# Variants of a minibinder against a HicB-like antitoxin domain protein

The target is the HicB-like antitoxin of toxin-antitoxin system domain-containing protein from Planctomycetota.

Target sequence: MSDLPIAGDGGMPVPVYDCRVILSPPDADGQIAARVASLPEITATGKVERDLLQRIVKDFKAALIRYRESGESIPWQDPPEAPADGEQQRWIPVHL

Starting binder sequence: SRRFRAFVQHAKQLGYDQNIRMDENGRLRVVIGGKVIDLNKEQGERFREEFEEKLDKIFFTPYPSKEAMEREFRKILREIAEFARELKQ

A model of the two together, with the target as the first chain:
């Protein structure tokens, strides 16, 4: 499924992307908002950071596969979003 | 394997393509301290068994900085070199 249509198994590159996630401080209910700095339409909210990041990574990988399969250019935000005061960042290397 | 191809691609993006490469046949080449280590089929299978889980842990792991991510990569590359040397003894 994730392989390029014109190449076989051997020698095909496996794309790797740096998924940088920006995390808001928790709100009054303990909810954290997360978004991908270079692709901010990919967001999630939740109370447990690990679960939140797992969802973000899943959605990020799915979106990149969708763009590749459709032939569309990935709409990277340039410049990527920067964290506001109080926000944290996580760097997650993702392969397809 | 896909994890291996991803690791080699990641190494290239981090600037370590002189330290680890994969040839046209999928054979792994590791260069540490100027020494070239090529694995035959049996050695490659043992390497995969030893490192496949560690390679999974590099990817999809949240790091607090790019430096932390690169530091973990270098640690695993060093472990790969040590394992490869032991296989060649």
């Amino acid at each position: 499924m994730s392989d390029l249509p014109i190449a076989g198994d051997g020698g095909m590159p496996v794309p790797v992307y740096d998924c940088r996630v920006i995390l808001s401080p928790p709100d009054a209910d303990g909810q954290i908002a997360a978004r991908v700095a270079s692709l901010p339409e990919i967001t999630a909210t939740g109370k447990v950071e690990r679960d939140l990041l797992q969802r973000i990574v899943k959605d990020f990988k799915a979106a990149l596969i969708r763009y590749r399969e459709s032939g569309e250019s990935i709409p990277w935000q340039d410049p990527p979003e920067a964290p506001a005061d109080g926000e944290q960042q996580r760097w997650i290397p993702v392969h397809l | 394997s896909r994890r291996f191809r991803a690791f080699v691609q990641h190494a290239k993006q981090l600037g370590y393509d002189q330290n680890i490469r994969m040839d046209e046949n999928g054979r792994l080449r590791v260069v540490i301290g100027g020494k070239v280590i090529d694995l035959n089929k049996e050695q490659g299978e043992r390497f995969r068994e030893e490192f496949e889980e560690k390679l999974d842990k590099i990817f999809f792991t949240p790091y607090p900085s790019k430096e932390a991510m690169e530091r973990e990569f270098r640690k695993i590359l060093r472990e790969i070199a040590e394992f490869a040397r032991e296989l060649k003894q």

Every structure and outcome reported here comes from computed prediction rather than measurement.

## 1. A6M and Y63E

The starting binder is the first template, the best design so far, on which swaps are made. Its A6, in helix 1, rests against target V14 and H95, while its loop residue Y63 touches target P93 and forms a backbone hydrogen bond with target W91. What A6M and Y63E produce is far weaker predicted binding. The variant cannot be placed reliably on the target. Crowding by methionine or loss of the aromatic ring could be responsible.

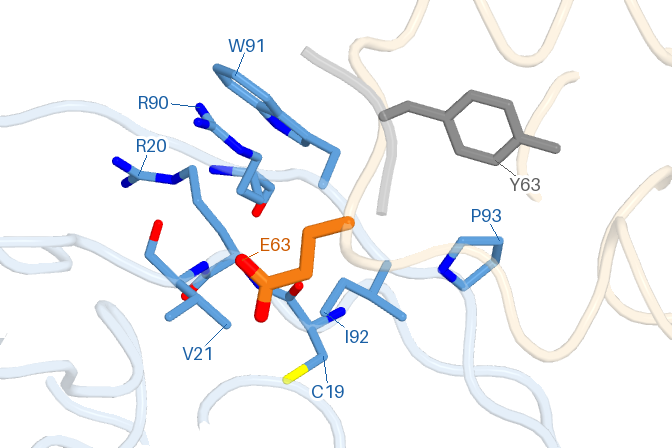
Y63E, overlaid on the template's pose, with the old side chain gray, the new one orange, and target C19, R20, V21, R90, W91, I92 and P93 blue. These views use one predicted model apiece and draw its polar contacts as dashes; the text goes by what most predictions agree on, which may be fewer bonds.

## 2. H10K and K66M

Binder H10, in helix 1, touches target V16, and binder K66, in helix 3, lies against target W91. Swapping in H10K and K66M yields a binder predicted to grip the target more firmly than the template does. Both contacts persist, and K10 adds a salt bridge to target D18. In a shifted pose, binder F60 reaches target K61 and binder M69 reaches target D18. The charge pair is a plausible cause, although neither swap is isolated. This design becomes the template.

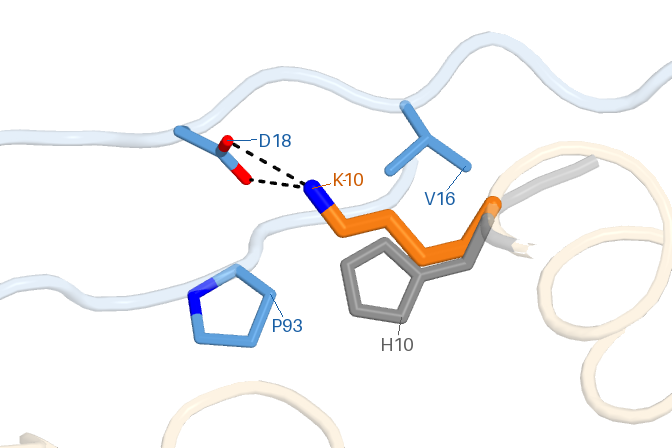
H10K with target V16, D18 and P93.

## 3. E52A

Binder E52, in helix 2, has no lasting contact with the target. The E52A variant's predicted affinity is essentially maintained. The pose moves, but alanine also stays clear of the target, suggesting that this acidic side chain contributes little. The swap is not kept.

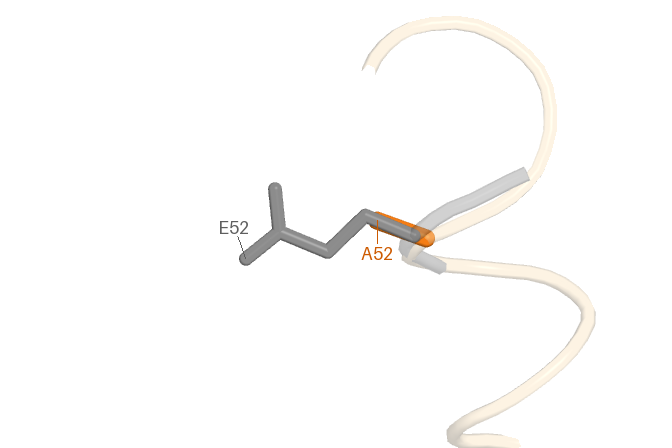
E52A, with no target residue near enough to draw.

## 4. F60N

Binder F60, in the loop, nestles against target V57, K61, V94 and H95, and its backbone hydrogen-bonds to that of target P93. With F60N, the binder's modelled hold loosens sharply. Asparagine keeps none of these contacts, the pose shifts, and binder Q13 loses its hydrogen bond to the target V16 backbone. The small, neutral amide apparently offers nothing in exchange for the ring's packing.

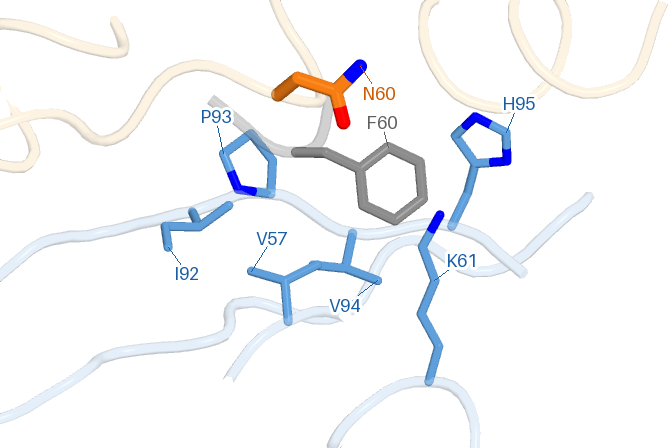
F60N with target V57, K61, I92, P93, V94 and H95.

## 5. K41I and F59M

Binder K41, in helix 2, lies off the interface, whereas F59 in the binder's loop meets target V16, P93, V94 and H95. What K41I and F59M produce is weaker computed binding. Methionine keeps the same partners, but the pose shifts, separating binder F60 from target K61 and binder M69 from target D18. A flexible chain may brace this patch less well than a ring, though K41I could also contribute.

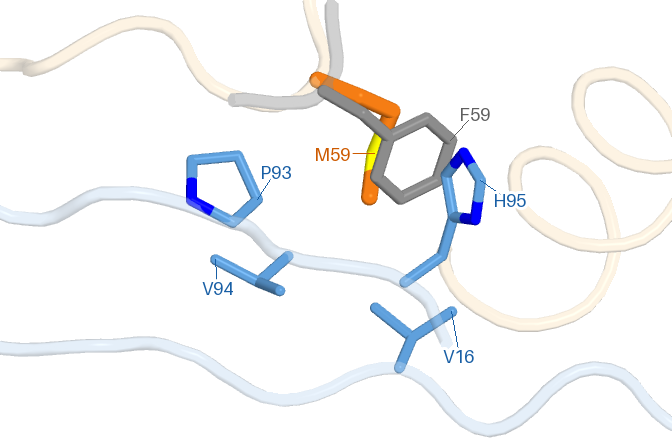
F59M with target V16, P93, V94 and H95.

## 6. Q9E and M66K

Binder Q9, in helix 1, touches target V16, and binder M66 touches target W91. Combining Q9E and M66K yields a binder expected to grip about as firmly as the template, which stays in place. Both contacts survive, probably because each replacement offers a similar stretch of carbon chain despite its charge.

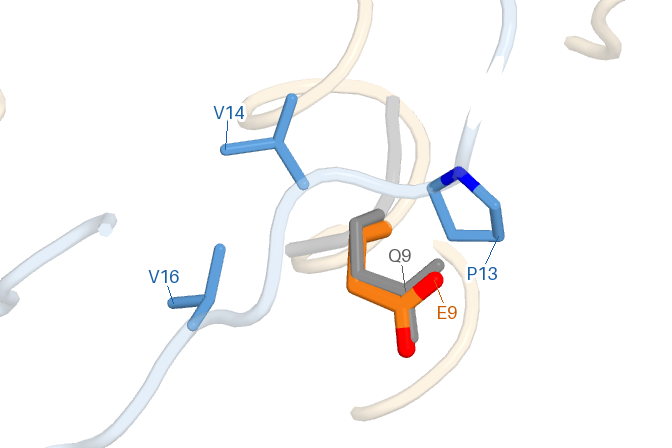
Q9E with target P13, V14 and V16.

## 7. G26N and F59M

Binder G26, in strand 2, has no stable target partner, while binder F59 covers target V16, P93, V94 and H95. The G26N and F59M variant's predicted affinity decreases. M59 retains those neighbours, and a shifted pose brings binder R21 and V36 to target I6 and L4, respectively. The contacts lost in design 5 are lost again, pointing to the shared F59M as the likely cause.

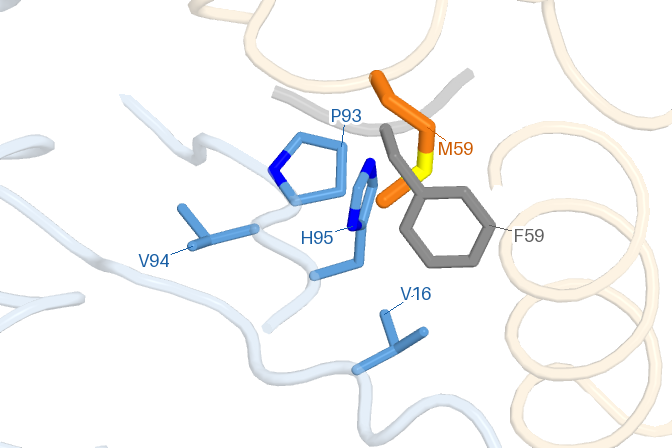
F59M beside target V16, P93, V94 and H95.

## 8. L39G and F59L

Binder L39, in strand 3, makes no sustained target contact, unlike binder F59 on target V16, P93, V94 and H95. With L39G and F59L, the computed hold loosens greatly. L59 reaches only target P93 and H95. As the pose moves, binder F60 leaves target K61, binder R2 moves away from target R68, and binder R5 meets target G11. Leucine may be too small for the patch, and glycine may destabilize the strand.

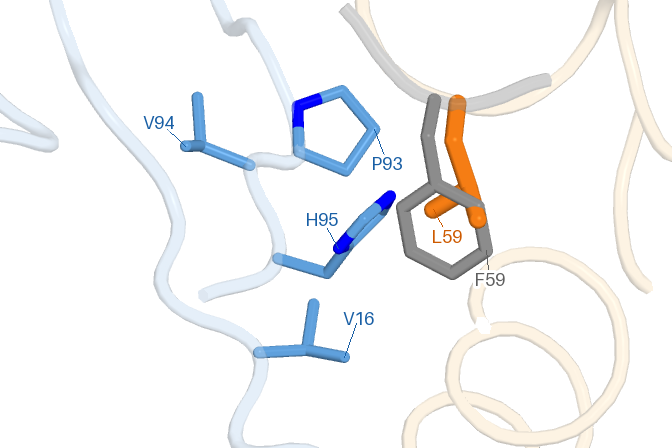
F59L with target V16, P93, V94 and H95.

## 9. F47K

Binder F47, in helix 2, does not consistently touch the target. What F47K produces is much weaker predicted binding. No dependable bound arrangement emerges. Direct contacts do not explain this, but a charge in place of a hydrophobic ring may disrupt the binder's core.

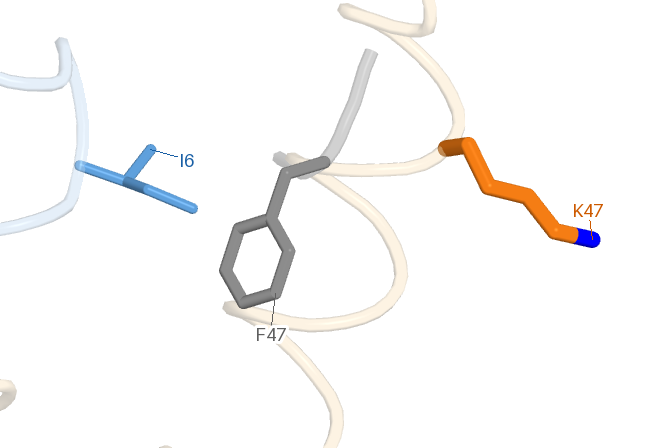
F47K, overlaid on the template's pose, with target I6.

## 10. R5I

Binder R5, in helix 1, hydrogen-bonds to the target M12 backbone and lies against target V14. R5I yields a binder modelled to grip about as firmly as the template. Isoleucine keeps the V14 contact without the hydrogen bond, which therefore seems dispensable. The pose shifts, parting binder R2 from target R68 and binder F60 from target K61. The template retains R5.

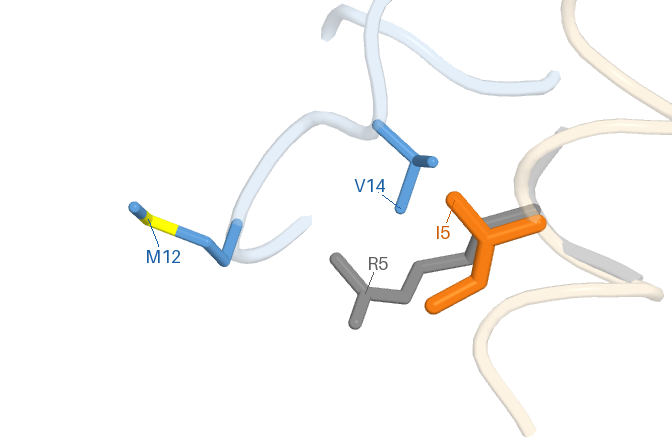
R5I with target M12 and V14, the template overlaid on the new pose.

## 11. I58F

Binder I58, in helix 2, only grazes target P93. The I58F variant's predicted affinity increases. Phenylalanine settles against P93, although binder F60 loses touch with target K61. Aromatic rings pair well with proline rings, which probably explains the gain. This design becomes the template.

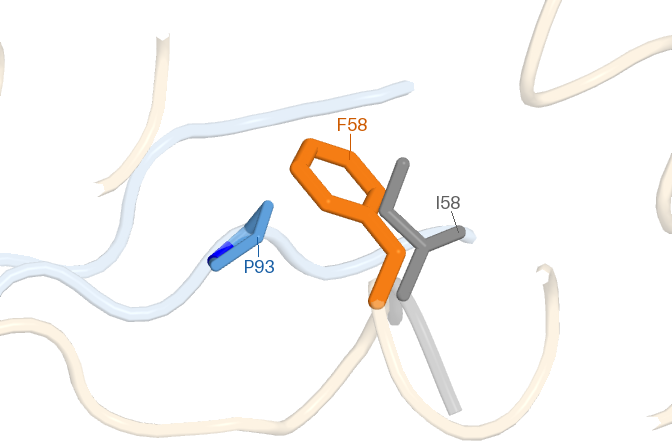
I58F with target P93.

## 12. M66K

Binder M66 rests on target W91. With M66K, the predicted hold is essentially unchanged. Lysine also lies along the tryptophan, and binder F60 regains target K61. Either long side chain seems to serve, suggesting that H10K drives the gain in design 2. The template keeps M66.

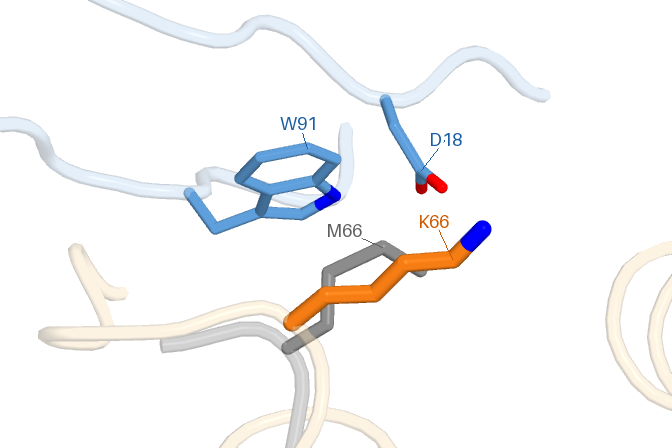
M66K with target D18 and W91.

## 13. G44I and P64W

Binder G44, in helix 2, brushes target L4 and P5, and P64 in the binder's loop skims target Q89 and W91. What G44I and P64W produce is far weaker modelled binding. The pose changes, and neither new residue holds a target contact. Added bulk may prevent a close approach, or losing proline may unsettle the loop.

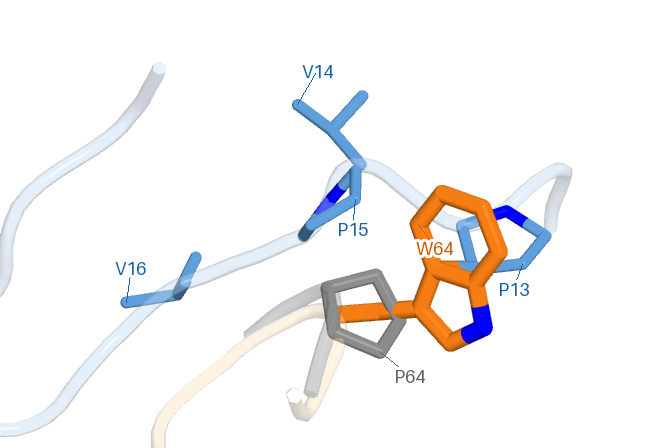
P64W with target P13, V14, P15 and V16, the template overlaid on the new pose.

## 14. F60D and M66K

Binder F60 touches target V57, V94 and H95 and bonds to the target P93 backbone, while binder M66 touches target W91. Pairing F60D with M66K yields a binder predicted to grip about as firmly as the template. D60 keeps V57 and the backbone bond and forms a salt bridge with target K61, while K66 stays on W91. In the shifted pose, binder F59 trades target V16 for V94. The charge pair, unavailable to asparagine, plausibly offsets the lost packing. Neither swap is kept.

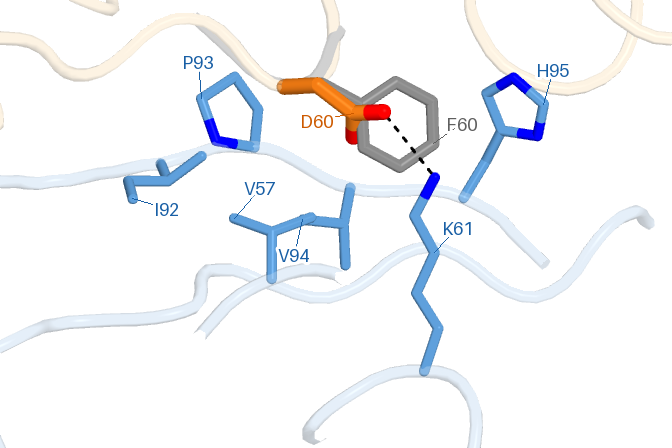
F60D with target V57, K61, I92, P93, V94 and H95.

## 15. Q18V and M22F

Binder Q18 and M22, both in strand 1, lack persistent target contacts. The Q18V and M22F variant's computed affinity increases. The pose shifts, but neither replacement engages the target, so their contacts do not explain the gain. Valine and phenylalanine both suit strands and may steady the fold. The pair is carried into the template.

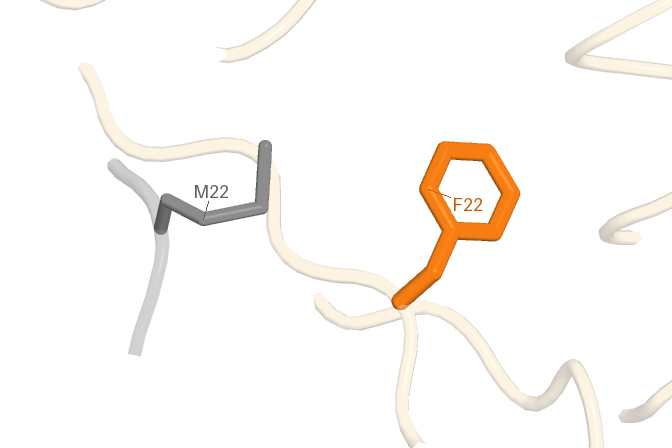
M22F, with the template overlaid on the new pose and no target residue near enough to draw.

## 16. D23A and F58D

Binder D23, in strand 1, has no regular target partner, and binder F58 sits on target P93. With D23A and F58D, the expected hold loosens drastically. A23 meets target L4 and binder F60 leans on target P93, but D58 disengages. Binder Q13 and F59 lose their packing against target V16, and F59 also leaves target H95. A carboxylate facing nonpolar proline is the likelier cause, though the swaps are not separated.

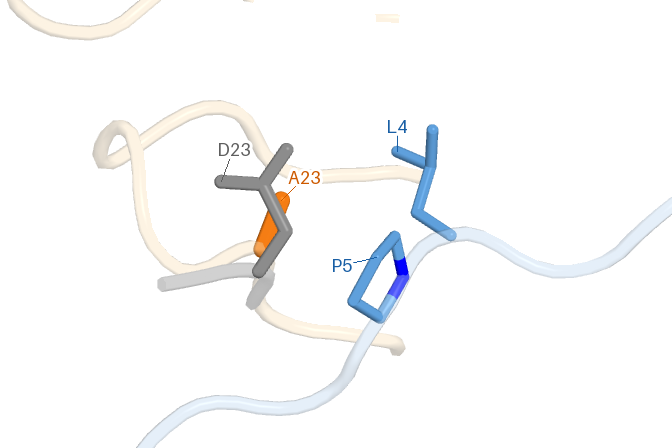
D23A with target L4 and P5.

## 17. F58W and F60E

Binder F58 covers target P93, and binder F60 bonds to that residue's backbone while touching target V57, V94 and H95. What F58W and F60E produce is roughly unaltered predicted binding. W58 stays on P93, and E60 retains V57 and the backbone bond while forming a salt bridge with target K61. Binder Q13 and F59 stop packing against target V16, and F59 gains target V94. A larger ring appears tolerated, and charge pairing again seems to compensate. The template is unchanged.

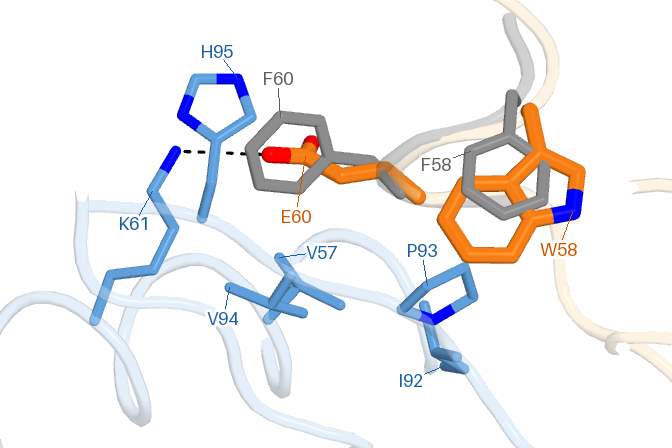
F60E and F58W with target V57, K61, I92, P93, V94 and H95.

## 18. R2F and R27F

Binder R2, in helix 1, touches target V14, hydrogen-bonds to the target L96 backbone and sits near the like-charged target R68. Binder R27, in strand 2, is off the interface. Introducing R2F and R27F yields a binder computed to grip about as firmly as the template. F2 lies against target V14, H95 and L96, F27 finds no partner, and binder F59 gains target V94. New packing and relief of repulsion may balance the lost hydrogen bond. Neither swap is kept.

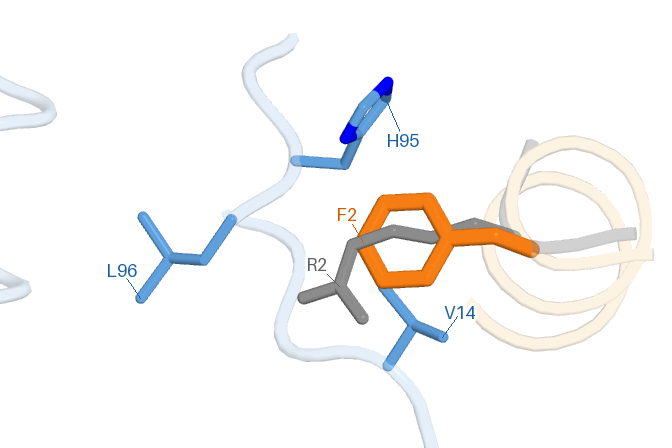
R2F with target V14, H95 and L96.

## The best design and what the target favors

Design 15 is best overall, carrying H10K, Q18V, M22F, I58F and K66M, and its predicted binding is far stronger than that of the starting binder.

Final binder sequence: SRRFRAFVQKAKQLGYDVNIRFDENGRLRVVIGGKVIDLNKEQGERFREEFEEKLDKFFFTPYPSMEAMEREFRKILREIAEFARELKQ

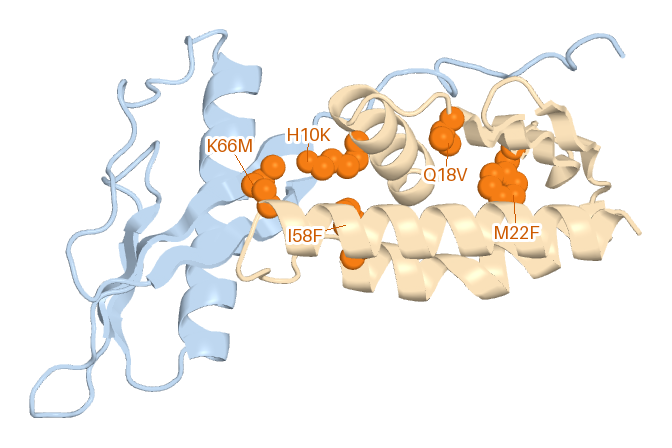
The final complex, with the target pale blue, the binder pale orange, and side chains that differ from the start as orange spheres.

The predictions favor a binder that covers the largely nonpolar surface around target V14, V16 and W91 to H95. In binder helix 1, A6 fits against target V14 and H95, and lysine at position 10 appears useful for pairing with target D18. Binder positions 2, 5 and 9 accept the tested alternatives that preserve packing, and position 66 takes methionine or lysine against target W91.

Binder positions 58 to 63 appear central. The models favor an aromatic ring at 58 against target P93 and phenylalanine at 59. Position 60 suits either phenylalanine for packing or an acid that reaches target K61. The best design also retains binder P62 against target L53, R90 and I92, and backbone hydrogen bonds from binder F60 and Y63 to target P93 and W91, respectively. Away from the interface, the predictions favor binder V18 and F22 together.

The clearest swaps to avoid are F60N and F47K, each of which greatly weakens predicted binding on its own. Aspartate at binder position 58 and methionine or leucine at 59 also look unfavorable, as do A6M, L39G, G44I, Y63E and P64W, although that evidence comes only from paired swaps.